# Tuning a minibinder against an LprI-like domain

The starting design was a 69-residue minibinder with two long helices. Its target was a lysozyme inhibitor LprI-like N-terminal domain-containing protein from Halomonadaceae.

Target sequence: MKCISLPCRHVLAVGVLAGWVPAMLVQAQEAAPEPEASHPIEHKTDSCMEEGDWTTQAMHECAAQAHDDWEEEIQRLTMMLERVLGSEAREALSDAQEAWRSSRDADFAFISAYYAQLYRAELSGGTLGPLAEQLFRNAVLQDRANQLQRYLDALEELQAPSGELEMIPE

Starting binder: RISREVLDRFAKLAIEMLRRFQRLIERRNKRRKKGGDKEAKKQIKRLYRQFRSLARAFNSMIRRERRRR

The binder's first helix lay against target L118, E122, L123 and L128. Its second ran from target W54 past L135 and F136, with arginines and lysines meeting acidic side chains along the way. All structures and binding outcomes here were computed, not measured. Each variant was built from and compared with the template, the best design up to that point.

## 1. R28L, I44L and Q50A

Binder R28 formed a salt bridge with target D53 and hydrogen bonds to the D53 and W54 backbone. Binder I44 rested on target W54 and M59, while Q50 grazed target A32.

Predicted binding was essentially unchanged, so the template stayed. L28 kept little contact and L44 lost target M59, but binder R32 took up the bridge to D53, perhaps compensating.

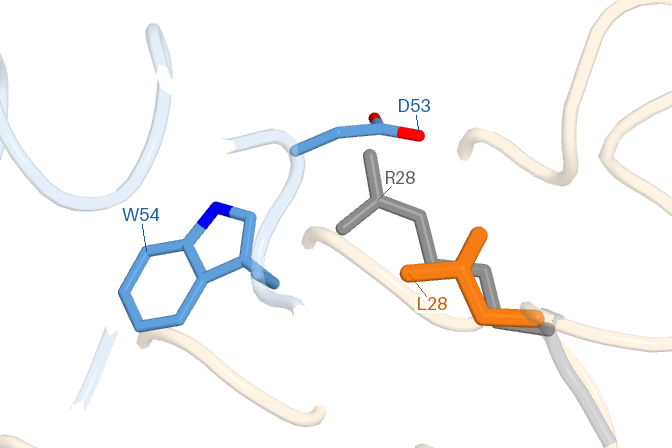
R28L beside target D53 and W54, with the old side chain gray, the new one orange and target residues blue. In every panel, a dashed line is a polar contact in that particular model; only those that persist from model to model count as bonds in the text.

## 2. A55N

Binder A55, in the second helix, sat against target F136.

The replacement was predicted to weaken binding and was dropped. Asparagine touched the same ring, so the contacts offer little explanation.

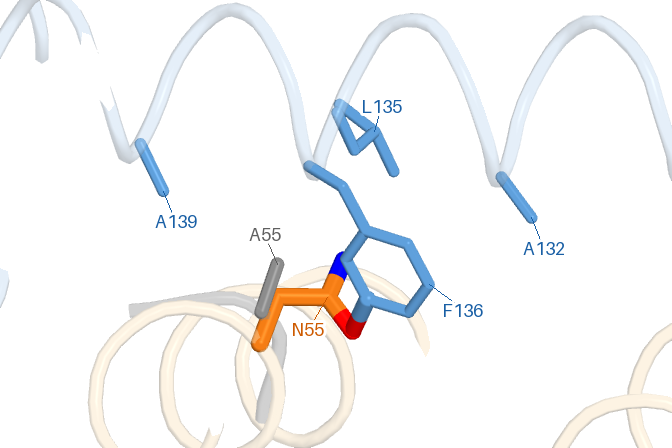
A55N with target A132, L135, F136 and A139.

## 3. Q22E

From the first helix, binder Q22 only brushed target G126 and L128.

This variant ranked higher and became the template. E22 settled against the target loop, hydrogen bonding to the T127 side chain and the backbone of T127 and L128. A carboxylate readily accepts bonds from backbone NH groups, which probably explains the fit.

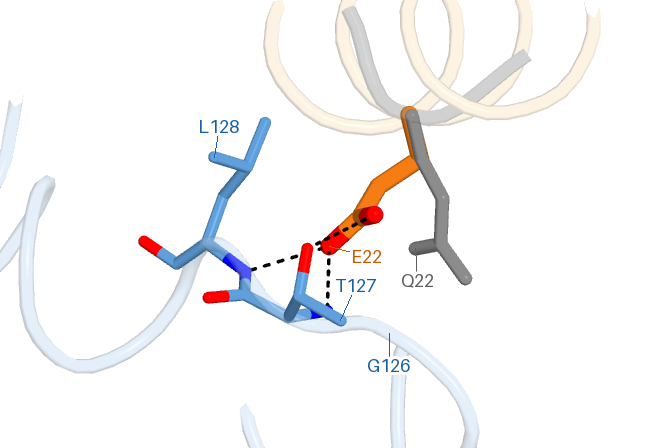
Q22E at target G126, T127 and L128.

## 4. I44K

Binder I44 made nonpolar contact with target W54 and M59.

A large predicted loss followed, and isoleucine stayed. K44 hydrogen bonded to the W54 backbone but gave up both packing contacts. This hydrophobic patch likely accommodates a charge poorly.

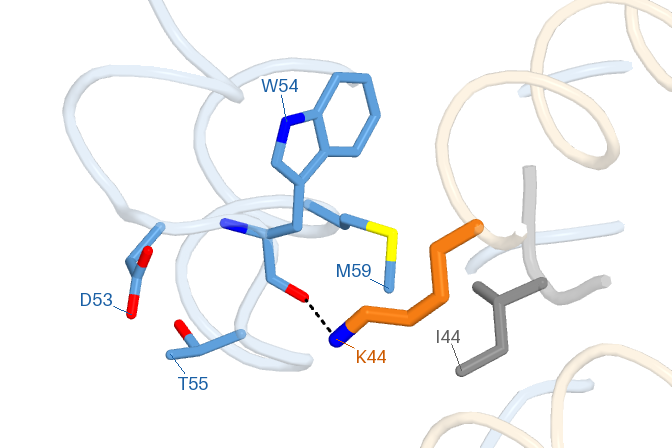
I44K near target D53, W54, T55 and M59.

## 5. F51L, L54T and A55N

Binder F51 lay across target A132, L135 and F136, and A55 also met F136. Binder L54 had no lasting contact.

Predicted binding was weaker, and none was kept. The binder shifted, and the smaller L51 no longer reached target F136. However, A55N had already ranked lower alone, so leucine need not be the cause.

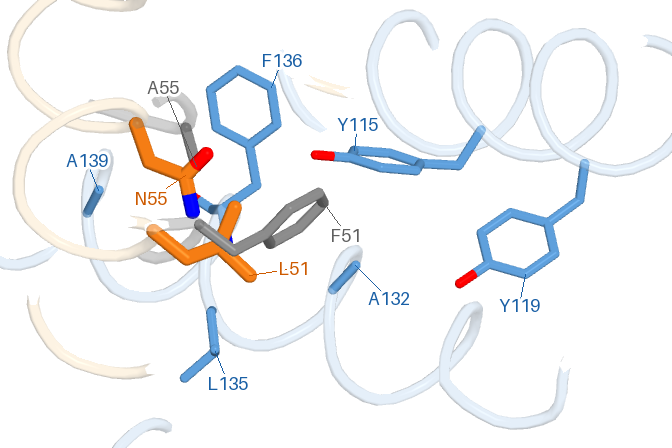
F51L and A55N near target A132, L135, F136 and A139.

## 6. A55N, R56L and N59V

Binder A55 touched target F136. Binder R56 paired with target E42 and leaned on A139 and Q142, while N59 lay against A139 and V140.

The trio was predicted to strengthen binding and entered the template. N55 stayed on F136, L56 kept the packing without the salt bridge, and V59 added target F136 and D143. Nonpolar side chains plausibly suit this largely hydrophobic stretch, though no replacement can be credited alone.

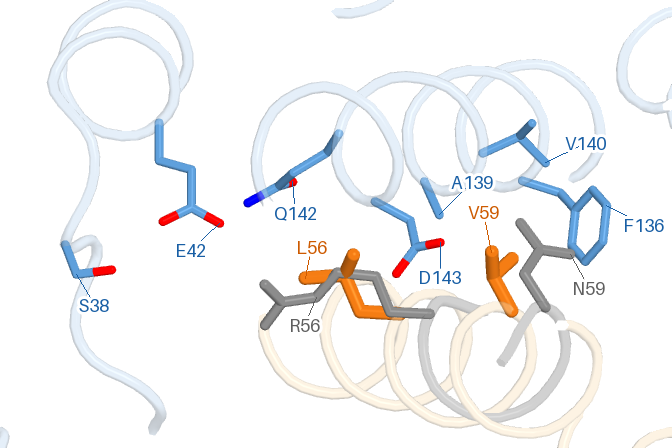
N59V and R56L near target E42, F136, A139, V140, Q142 and D143.

## 7. S53A

Binder S53 made glancing contact with target P35.

The ranking hardly moved, and serine remained. Alanine had no persistent contact, suggesting that the hydroxyl contributed little.

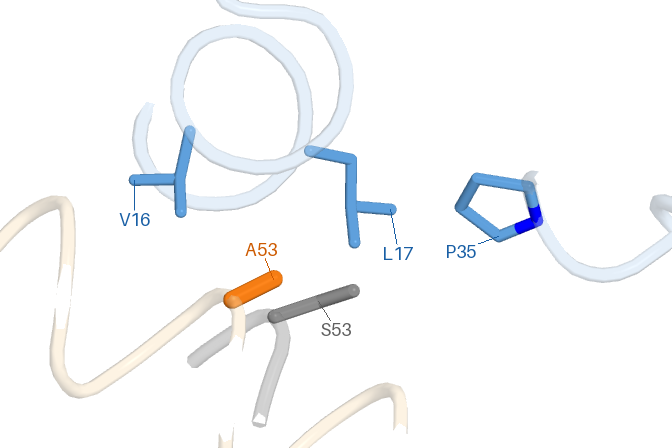
S53A with target V16, L17 and P35.

## 8. A11E, I44L and S53A

Binder A11 skimmed target Y114, I44 rested on target W54 and M59, and S53 grazed target P35.

Predicted binding held level, leaving the template as it was. E11 reached target Y114 and L118, while L44 kept only W54. The changes may have been individually minor or may have offset each other.

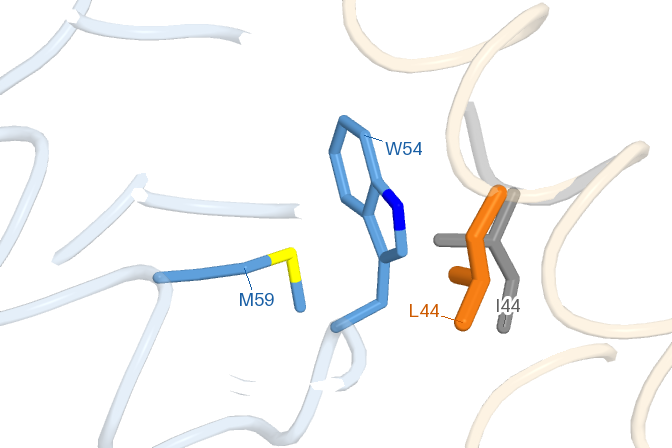
I44L beside target W54 and M59.

## 9. E22K, I44F and F58L

Binder E22 hydrogen bonded to target Y119 and the T127–L128 backbone. Binder I44 touched target W54 and M59, and F58 touched target F136.

The variant ranked lower and was set aside. The binder moved, and K22 traded the loop network for a bond to the target L123 backbone. Since F44 and L58 kept their partners, the charge reversal is the likeliest, though unproven, cause.

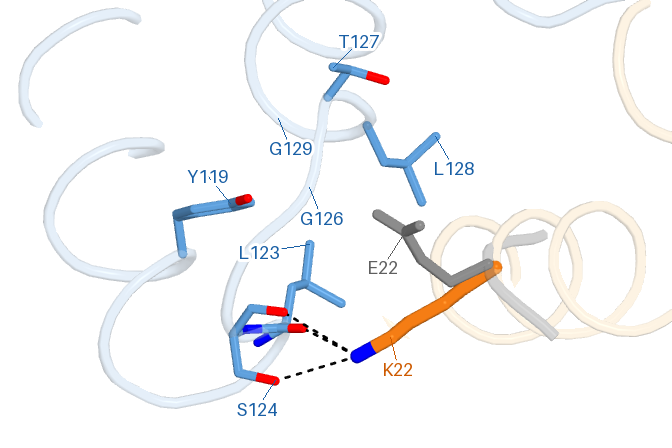
E22K near target Y119, L123, G126, T127 and L128.

## 10. F10Y, R28L and R66K

Binder F10 barely reached target Y115. Binder R28 held target D53 and the W54 backbone, and R66 bonded to target S103 and D107.

The result was a predicted gain, and all three were carried forward. Y10 hydrogen bonded to Y115 and packed against target F136, while K66 preserved arginine's contacts. L28 largely let go, with binder R32 again engaging D53. The new tyrosine hydroxyl is an attractive explanation, but it was not tested alone.

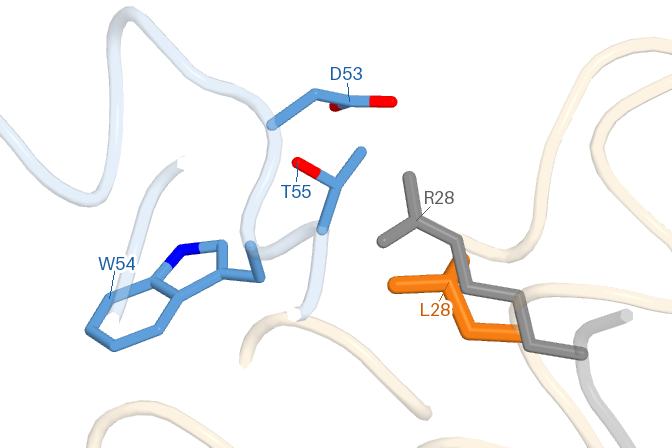
R28L next to target D53, W54 and T55.

## 11. Y10L, I44L and Y48F

Binder Y10 engaged target Y115 and F136, I44 touched target W54, and Y48 lay among target M49, W54 and L135.

Together these were predicted to weaken binding, so the template stood. The binder shifted and L10 lost both partners, whereas L44 and F48 retained theirs. That points tentatively to the missing tyrosine at position 10.

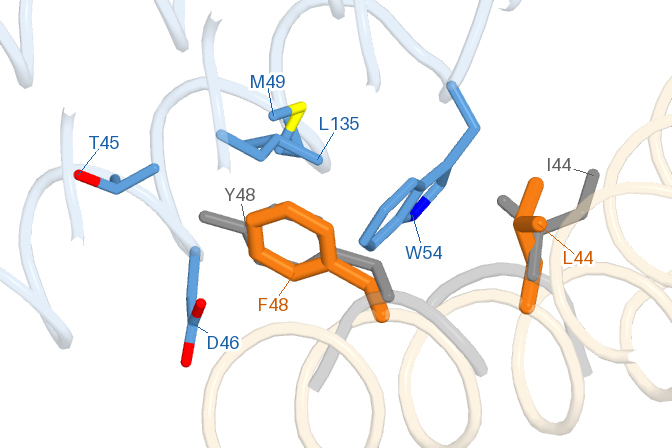
Y48F and I44L around target T45, D46, M49, W54 and L135.

## 12. R32K, N55A and S60P

Binder R32 gripped target D53 through its side chain and backbone. Binder N55 touched target F136, and S60 brushed target D143.

This combination ranked far lower and was discarded. The binder changed position, K32 lost D53, and Y10 lost its bond to target Y115. A55 still met F136. Proline lacks a backbone NH and may have distorted the second helix, though its effect was not isolated.

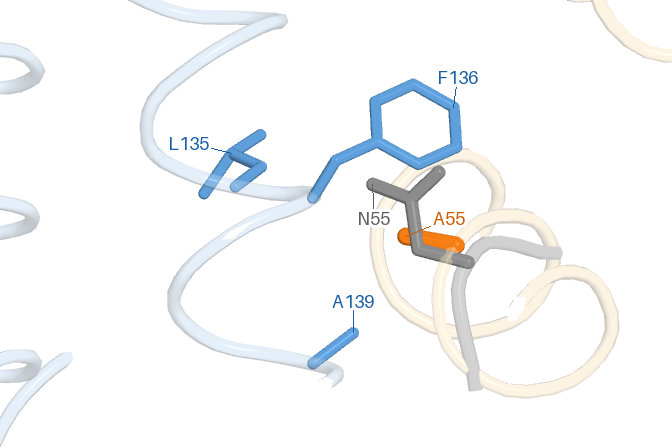
N55A near target L135, F136 and A139.

## 13. F51L

By now, binder F51 contacted target A132 and L135.

There was no clear change in predicted binding, and phenylalanine stayed. Leucine only grazed L135, so the ring appeared dispensable in this template.

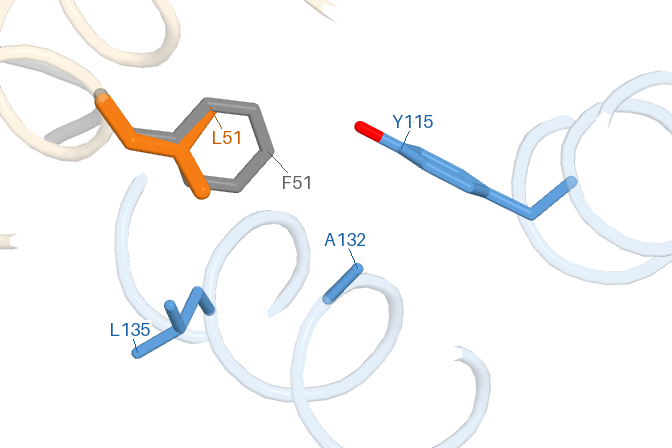
F51L with target Y115, A132 and L135.

## 14. F21Y, F58W and I62A

Binder F21 nestled against target M59 and L128. Binder F58 pressed on target F136, which I62 touched only lightly.

Predicted binding was much weaker, and the replacements were dropped. Y21 lost target M59, and W58 reached target Y115 as the binder shifted. Binder Y10 lost both Y115 and F136, so the bulkier tryptophan may have crowded it out.

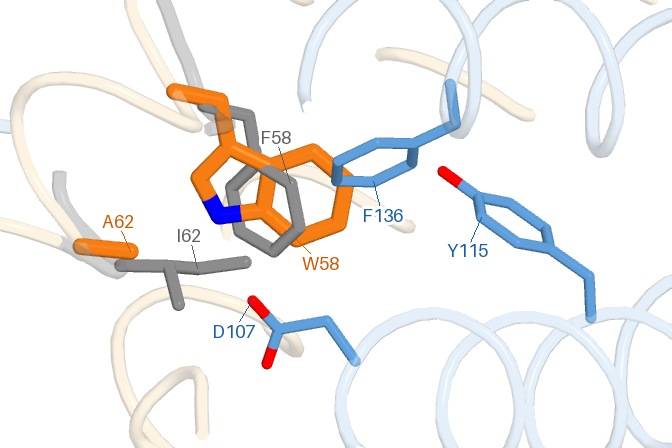
F58W and I62A near target D107, Y115 and F136.

## 15. N55A, R63K and K66E

Binder N55 met target F136. Binder R63 paired with target D143 while sitting near the like-charged R150, and K66 bonded to target S103 and D107.

The predicted loss was large, and the template was retained. E66 disengaged, A55 left F136, and K63 took over S103 and D107 as the binder shifted. Repulsion between E66 and target D107 could have driven the rearrangement.

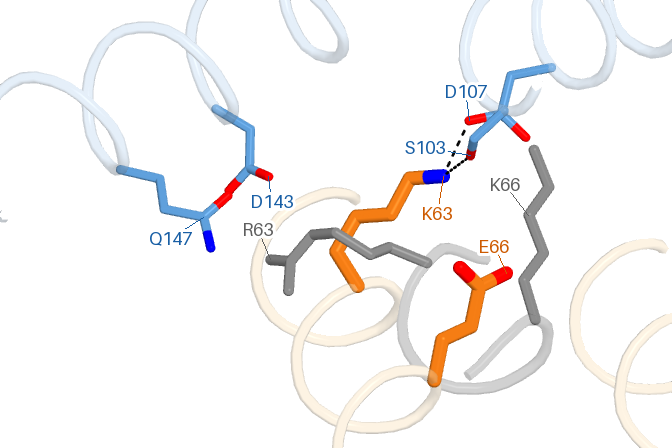
R63K and K66E with target S103, D107, D143 and Q147.

## 16. L54Y

Binder L54 lightly touched target L25.

Tyrosine ranked lower and was not adopted. It found no stable partner, while binder M61 lost target L25 and E22 lost its bond to the target T127 side chain. The larger ring may have disturbed nearby packing, but the cause is unclear.

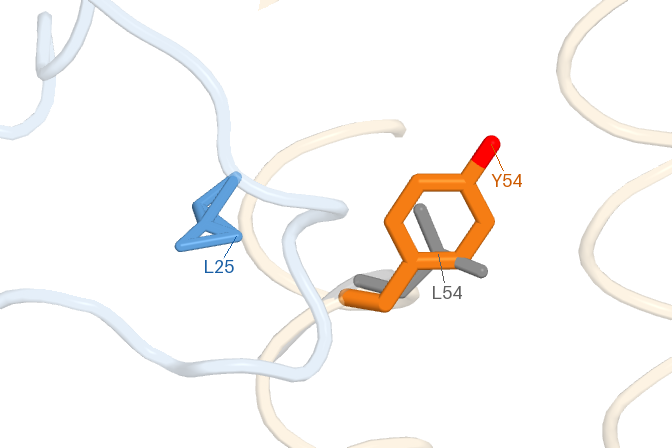
L54Y beside target L25.

## 17. S53A

In this template, binder S53 had no consistent target contact.

Predicted binding again stayed about the same, and serine was kept. Alanine merely skimmed target P35, consistent with a peripheral position.

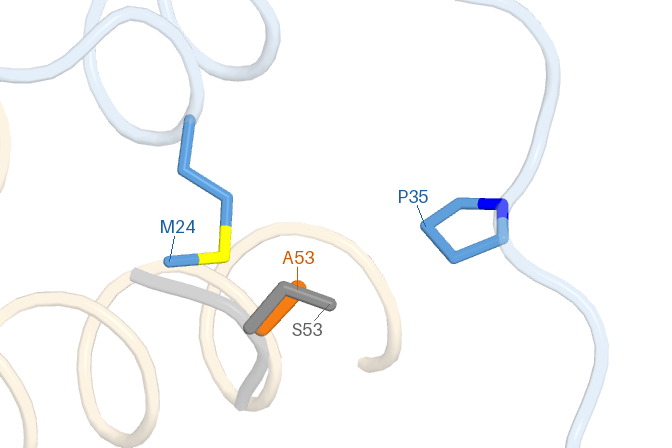
S53A with target M24 and P35.

## What this target wants

Variant 10 was the best design overall, with a confidently modelled interface and far stronger predicted binding than the start. It carried F10Y, Q22E, R28L, A55N, R56L, N59V and R66K.

Final binder: RISREVLDRYAKLAIEMLRRFERLIERLNKRRKKGGDKEAKKQIKRLYRQFRSLNLAFVSMIRREKRRR

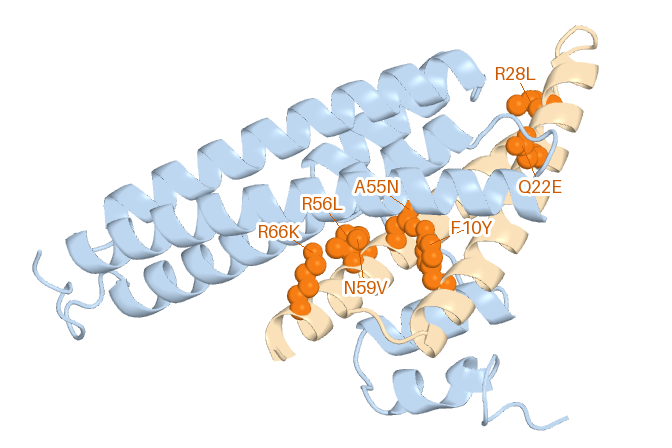
The final complex, with the target pale blue, the binder pale orange and side chains that differ from the start as orange spheres.

The predictions favor glutamate at binder position 22, facing the target's T127–L128 loop. This was the only replacement to rank higher on its own. With less certainty, they favor binder Y10 against target Y115 and F136, and nonpolar L56 and V59 around target A139. Binder N55 ranked higher only alongside that pair.

The rest of the modelled interface combines hydrophobic packing with complementary charge. Binder I44 and Y48 cover target W54, F21 meets target M59 and L128, and F58 meets target F136. Positive side chains at binder positions 19, 32, 52, 63 and 66 pair with target acids, while positions 51 and 53 tolerated smaller residues.

The predictions argue most directly against lysine at binder position 44 and tyrosine at 54. Charge reversals at 22 or 66, tryptophan at 58 and proline at 60 also look best avoided, although each was tested only in combination.